User: A methionine sits in the middle of a helical face on the lichenan-specific phosphotransferase enzyme IIA component from Clostridium. How does this nanobody engage it?

Target: MDEINEIEFKLIMHSGNARSYAMEAIKEADKGNFKKANELLSEAKKELLNAQRSHSGIIQDEAAGKKIEITLLLMHSEDHLASSIIVVDLAKEIINIHQKYSKEEN

Starting nanobody: QVQLVETGGGLVQPGGSLKLSCAASGSISRVDLYGWYRQAPGKQRELVATMLSKGSTESEDSVKGRFTISRDNAKNTVYLQMNSLKPEDTAVYYCNAQQIWGYFGVYWGQGTQVTVSS

In silico complex, binder last:
Amino acid sequence: MDEINEIEFKLIMHSGNARSYAMEAIKEADKGNFKKANELLSEAKKELLNAQRSHSGIIQDEAAGKKIEITLLLMHSEDHLASSIIVVDLAKEIINIHQKYSKEEN
Amino acid sequence: QVQLVETGGGLVQPGGSLKLSCAASGSISRVDLYGWYRQAPGKQRELVATMLSKGSTESEDSVKGRFTISRDNAKNTVYLQMNSLKPEDTAVYYCNAQQIWGYFGVYWGQGTQVTVSS
Repeated sequence: MDEINEIEFKLIMHSGNARSYAMEAIKEADKGNFKKANELLSEAKKELLNAQRSHSGIIQDEAAGKKIEITLLLMHSEDHLASSIIVVDLAKEIINIHQKYSKEEN
Repeated sequence: QVQLVETGGGLVQPGGSLKLSCAASGSISRVDLYGWYRQAPGKQRELVATMLSKGSTESEDSVKGRFTISRDNAKNTVYLQMNSLKPEDTAVYYCNAQQIWGYFGVYWGQGTQVTVSS
């Protein structure tokens, strides 16, 4: 089972790490540590790009007419990727909000 | 409260070996993925090796043939055997664990320093 779907596990791993980094970036922004928050967001984006690169391989195979076996693991990996894209996008906006309020108090 | 704890780091000569250990302090009832990452000064954290819950492993090209990830199921401990160490392997090494079914969890250790120098 695990040997068959290495790409799906890598998708999940990178997506999970991206989400973890994004959540930590929000926590640092809440503390006012915007340099650290942006560094963590950069780590999140790097992990998300790694996940998307693996995902592009699957998309390219399907577009080329290869049969892609739909498994629970594949569907689960898509869920991880989609949720992590959303979390990273929202983390950027939350950090911007923290920065805006920091400037307005001055 | 679940934390991963890395041990086994230290100073070693080029060409030497180290074995890192990663154990959970607390209750992690099911881990589906393990990984070892490293971060050299001024660099972003990078993946080094991965292990799936069924024992399948992969090492990244930069360390392939030199580093091996393994697990002791009885102790719920993950290891990184590092052989033929080079100065460019100098970094803080982090253990990563993920739960991917049912409950959602991503866990990091605090890291252990590996320094390869003469």

Model: That is target M13, surrounded by binder L33, L47, T50 and Q98, with each chain numbered sequentially. Nearby, target N17 hydrogen-bonds to binder Y37, N96 and Q98, while CDR3 reaches across to target H76 and H80.

All structures and binding changes here come from a model's prediction of each variant's interface, not from measurement. Each round mutates the reference, meaning the best design so far.

User: What do S56W in CDR2 and Q98H in CDR3 do?

Model: The calculation disfavors the pair, so the starting design remains the reference. Binder S56 had a hydrogen bond to target E6, and Q98 bonded to N17 and the M13 backbone. The variant cannot be placed reliably, so what the two rings do instead is unknown.

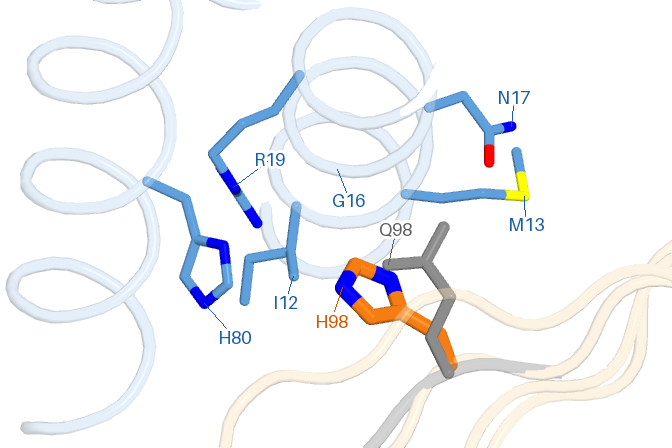
Q98H laid onto the earlier pose near target M13 and N17, with the old side chain gray, the new one orange and target residues blue. The close-ups each come from a single predicted structure, whose polar contacts are dashed; only those that persist from model to model count as bonds in the text.

User: What about E58D in CDR2 with N96Q in CDR3?

Model: The calculation is about indifferent, and neither is kept. Like the glutamate, binder D58 forms a salt bridge with target K10 but sits close to the negative E6. Q96 preserves the hydrogen bond to target N17. Both swaps alter length while keeping the chemistry, which may explain the tie.

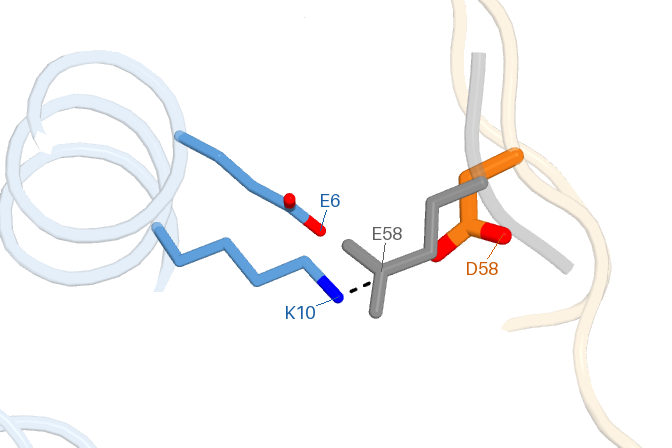
E58D with target E6 and K10.

User: Suppose S56W and Q98H come with E58K.

Model: This combination is favored by the calculation and becomes the reference. In a shifted pose, binder K58 forms a salt bridge with target E6. W56 lies against target N5, E6 and F9 and hydrogen-bonds to D2. H98 contacts I12, M13 and G16 and bonds to the I12 backbone, though hydrogen bonds to target N17 are lost.

Only E58K separates this from the first round, so it makes the difference in this background, probably by relieving repulsion with E6.

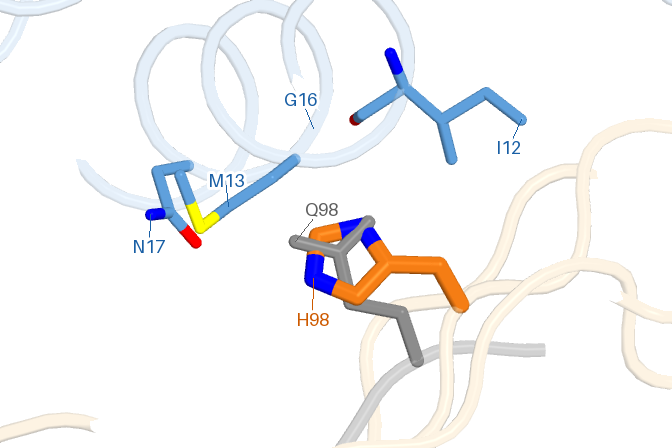
Q98H with target I12, M13, G16 and N17.

User: And T50V with K58N, both in CDR2?

Model: Predicted binding stays about level, and the reference stands. Binder V50 touches target F9 as the similarly shaped threonine did. N58 gives up the salt bridge and only grazes target E6, while binder L47 gains contact with M13. Avoiding a negative charge at 58 may therefore matter more than supplying a positive one.

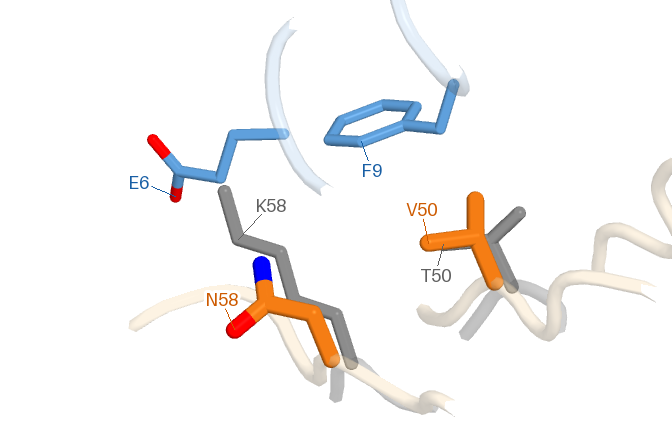
T50V and K58N with target E6 and F9.

User: How do L33N in CDR1, T50G and I100M in CDR3 fare?

Model: They are disfavored by the calculation and dropped. Binder L33 spanned target F9, I12 and M13, whereas asparagine reaches only F9, and G50 hardly meets that ring. As the pose moves, M100 lies against target D79 and H80, losing isoleucine's contact with I12 and its backbone bond to H76. Thinner cover of the hydrophobic patch is a plausible cause.

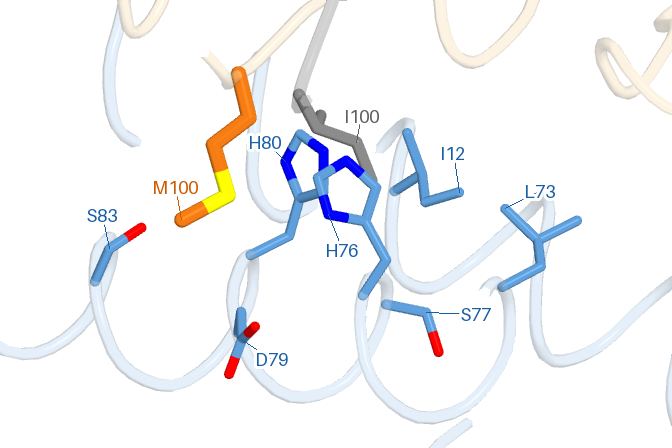
I100M with target I12, H76, D79 and H80.

User: What happens with L52S in CDR2, plus H98L and I100L?

Model: The calculation strongly disfavors the set, which is discarded without a dependable pose. Binder L52 had touched target N5, E8, F9 and L73, and serine offers much less surface. Leucine at 98 cannot make a side-chain hydrogen bond, and at 100 it changes the branching beside target I12. Any of these could contribute.

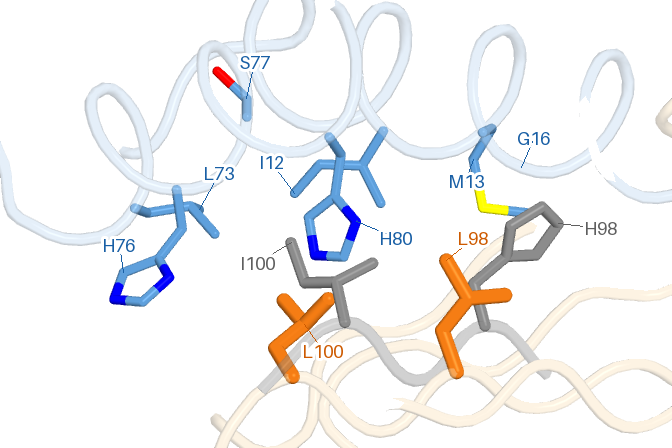
I100L and H98L with target I12, M13, G16 and H76.

User: What if H98L is paired with F104T, also in CDR3?

Model: That too is heavily disfavored, with no trustworthy placement, so the reference holds. Binder F104 rested against target G16, R19 and H80, which a small threonine would struggle to span. Both variants with L98 fare badly, hinting that the position needs hydrogen bonding, though neither isolates it.

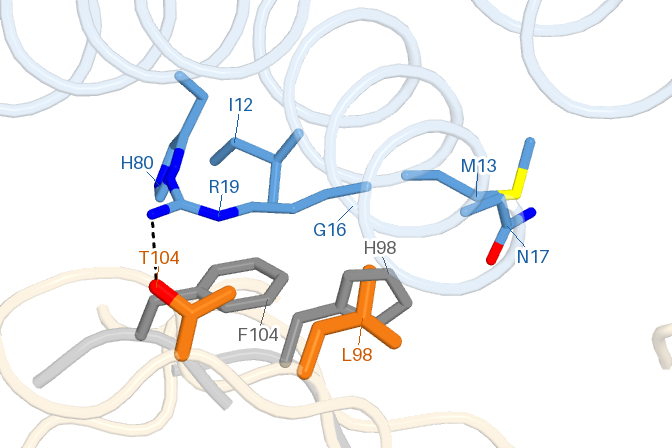
H98L and F104T with target I12, M13, G16, R19 and H80.

User: How about W56G with W101Q in CDR3?

Model: The calculation comes down hard against them, and they are left behind. Binder W56 covered target N5, E6 and F9, while W101 lay against L72 and H76. Removing two broad rings may cost the binder its footing on both patches, but the new pose is too uncertain to tell.

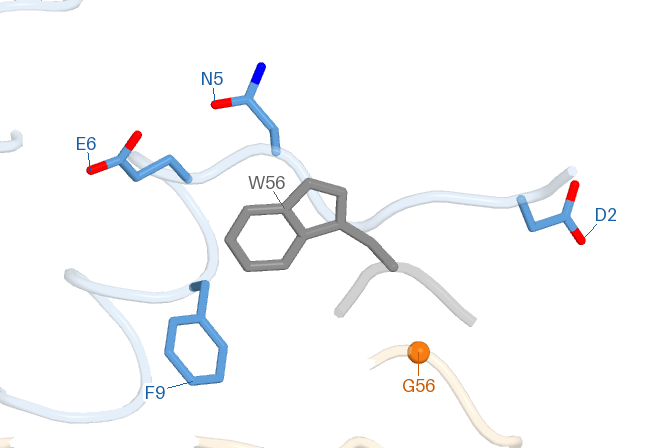
W56G with target D2, N5, E6 and F9.

User: And W56S with W101R?

Model: These are also strongly disfavored and rejected, again without a credible pose. Serine restores the binder's starting residue at 56, but with little of the ring's surface. Arginine keeps some bulk at 101, although its charge seems a poor match for target L72.

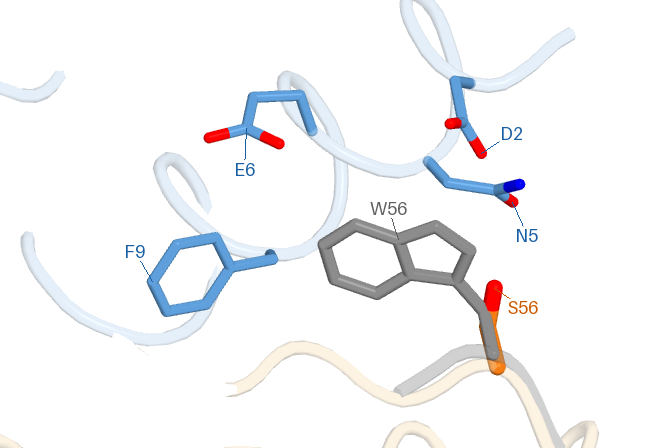
W56S laid onto the earlier pose, with target D2, N5, E6 and F9.

User: What comes of L33M, L52M and I100K?

Model: The trio is disfavored by the calculation and set aside. Binder M33 retains target F9, I12 and M13, and M52 keeps leucine's partners except N5. K100 holds only target H76, losing I12, H80 and the backbone bond. In the altered pose, binder W101 and F104 lose contacts too. Lysine looks the likeliest cause, but it is not tested alone.

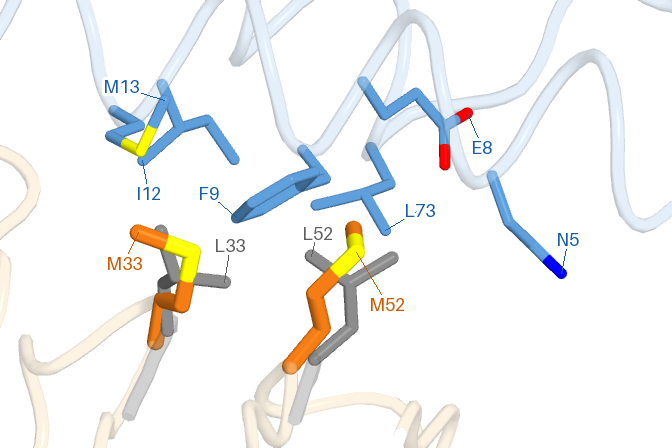
L52M and L33M with target E8, F9, I12, M13 and L73.

User: Consider K54W in CDR2, with W101V and V106I in CDR3.

Model: The calculation disfavors them, leaving the reference unchanged. Binder K54 had a salt bridge to target E8 and a hydrogen bond to N5. Tryptophan keeps the L73 contact but trades those bonds for I12 and H76. V101 scarcely reaches target H76, I106 keeps G16 but loses S20, and binder H98 lets go of I12. The new ring apparently cannot offset these losses.

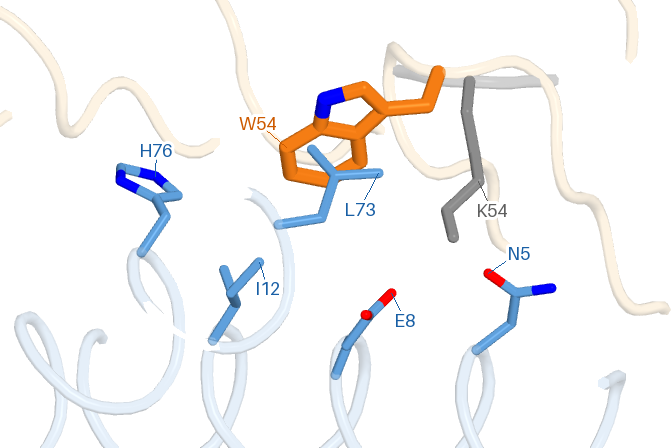
K54W with target N5, E8, I12, L73 and H76.

User: Where do L33H and F104E lead?

Model: To a variant sharply disfavored by the calculation, which is not retained and has no reliable pose. Histidine brings polarity to a binder position facing target F9, I12 and M13. Glutamate might in principle pair with target R19, but it sacrifices the ring that also covered G16 and H80.

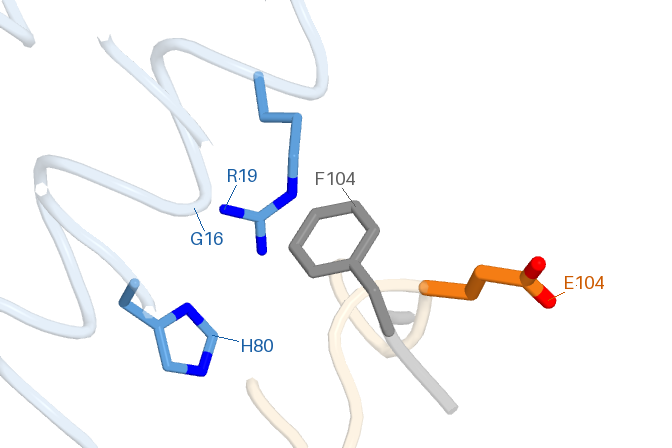
F104E with target G16, R19 and H80.

User: What if L33A joins W56S and W101R?

Model: It is disfavored and not adopted, though less severely than W56S and W101R alone. Binder A33 touches only target F9, S56 has no lasting partner, and R101 just brushes H76. The binder repositions, with its Y37 bonding to target N17 and its E60 pairing with K10. Alanine may allow that move, but the contacts do not show why.

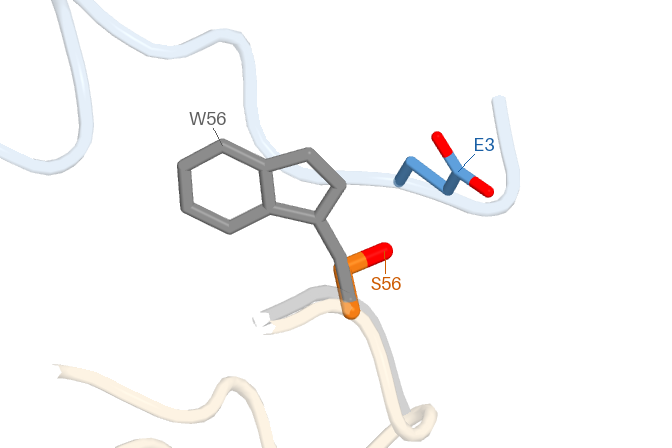
W56S with target E3, the old binder laid onto the new pose.

User: What about L52F, H98K and I100T?

Model: The calculation disfavors these by a wide margin, and the reference stays. With no convincing pose, the reasons are guesses. Binder F52 could crowd target F9 and L73, K98 brings a charge beside I12 and M13, and T100 offers I12 less hydrophobic surface.

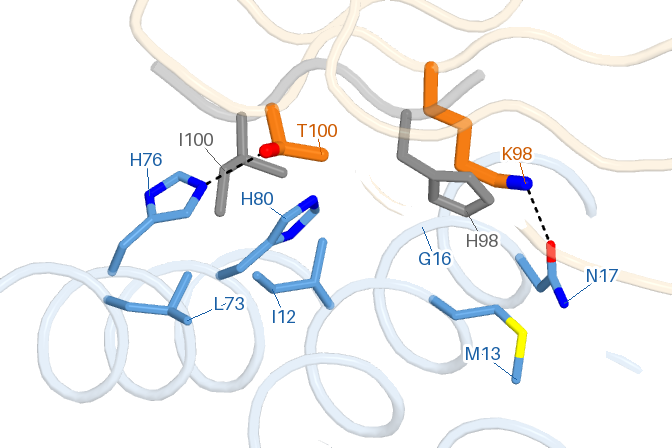
I100T and H98K with target I12, M13, H76 and H80.

User: How do T50I, L52P and T57S, all in CDR2, turn out?

Model: They are favored by the calculation, giving a new reference. Binder I50 reaches target F9, K10 and M13, where threonine met only F9. P52 keeps just F9, and position 57 has no stable contact before or after.

The pose shifts so that binder Y37 touches target M13 and hydrogen-bonds to H14 and N17, while binder K54 loses its bond to N5. Isoleucine may fill the hydrophobic patch better and proline may reshape the loop, but their shares cannot be separated.

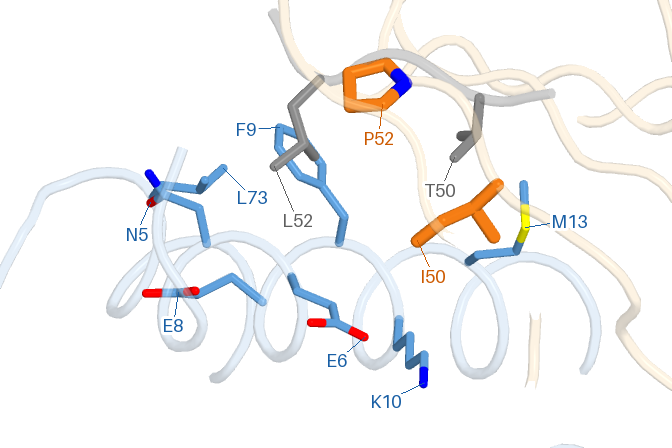
L52P and T50I with target F9, K10 and M13.

User: And V31I in CDR1 with G102D in CDR3?

Model: The calculation strongly favors the pair, and both are carried forward. Neither position holds a consistent target contact before or after, so direct contacts do not explain it. Elsewhere, binder Y103 gains a backbone hydrogen bond to target R19, and the backbone of binder R45 bonds to E43 and K46, while F104 leaves H80. Replacing a flexible glycine might settle CDR3, but that is an inference.

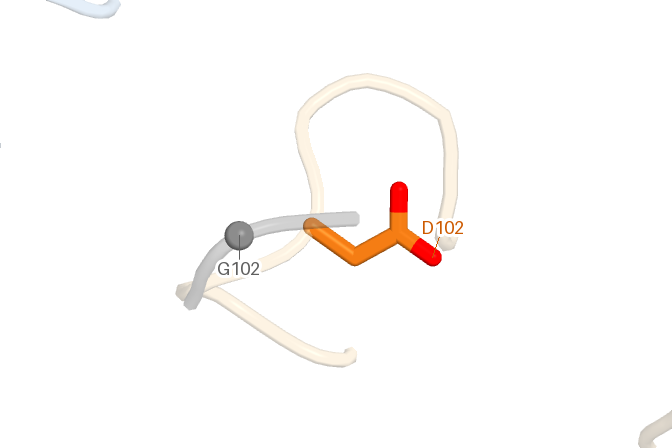
G102D, with no target residue close enough to be drawn.

User: Which design is best overall?

Model: The one carrying V31I, T50I, L52P, S56W, T57S, E58K, Q98H and G102D. The calculation favors it greatly over the start and models its interface confidently.

Final nanobody: QVQLVETGGGLVQPGGSLKLSCAASGSISRIDLYGWYRQAPGKQRELVAIMPSKGWSKSEDSVKGRFTISRDNAKNTVYLQMNSLKPEDTAVYYCNAHQIWDYFGVYWGQGTQVTVSS

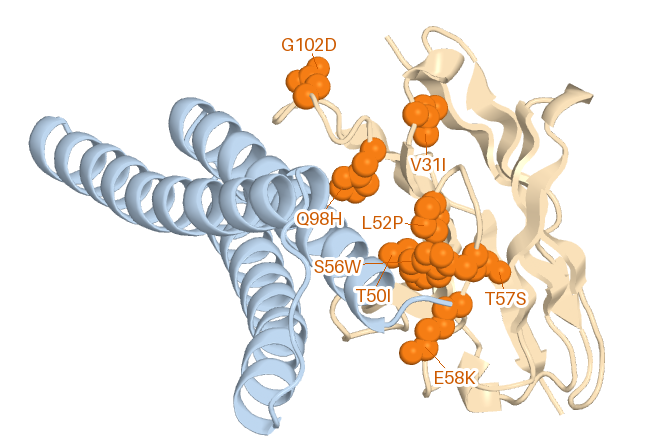
The whole final complex, with the target pale blue, the binder pale orange and side chains that differ from the start as orange spheres.

User: So what does this target want from a binder?

Model: The predictions favor hydrophobic cover over target F9, I12 and M13, supplied by binder L33, L47, I50, P52 and I100. Beside that patch, they favor hydrogen-bonding partners for target N17, here Y37, N96 and H98.

Broad aromatic side chains suit the edges, with binder W56 against target E6, W101 against L72 and H76, and Y103 against R19, D79 and H80. Binder K58 and E60 complement target E6 and K10, respectively, while framework Q44 and R45 hold target S42, E43 and K46. I31 and D102 are worth keeping together, despite lacking direct contacts.

The predictions argue against an acidic residue at binder 58 alongside W56 and H98. They also disfavor variants with polar or charged replacements at 33, 100 or 104, leucine or lysine at 98, or no tryptophan at 101. Those mutations all come in groups, so each individual warning is tentative.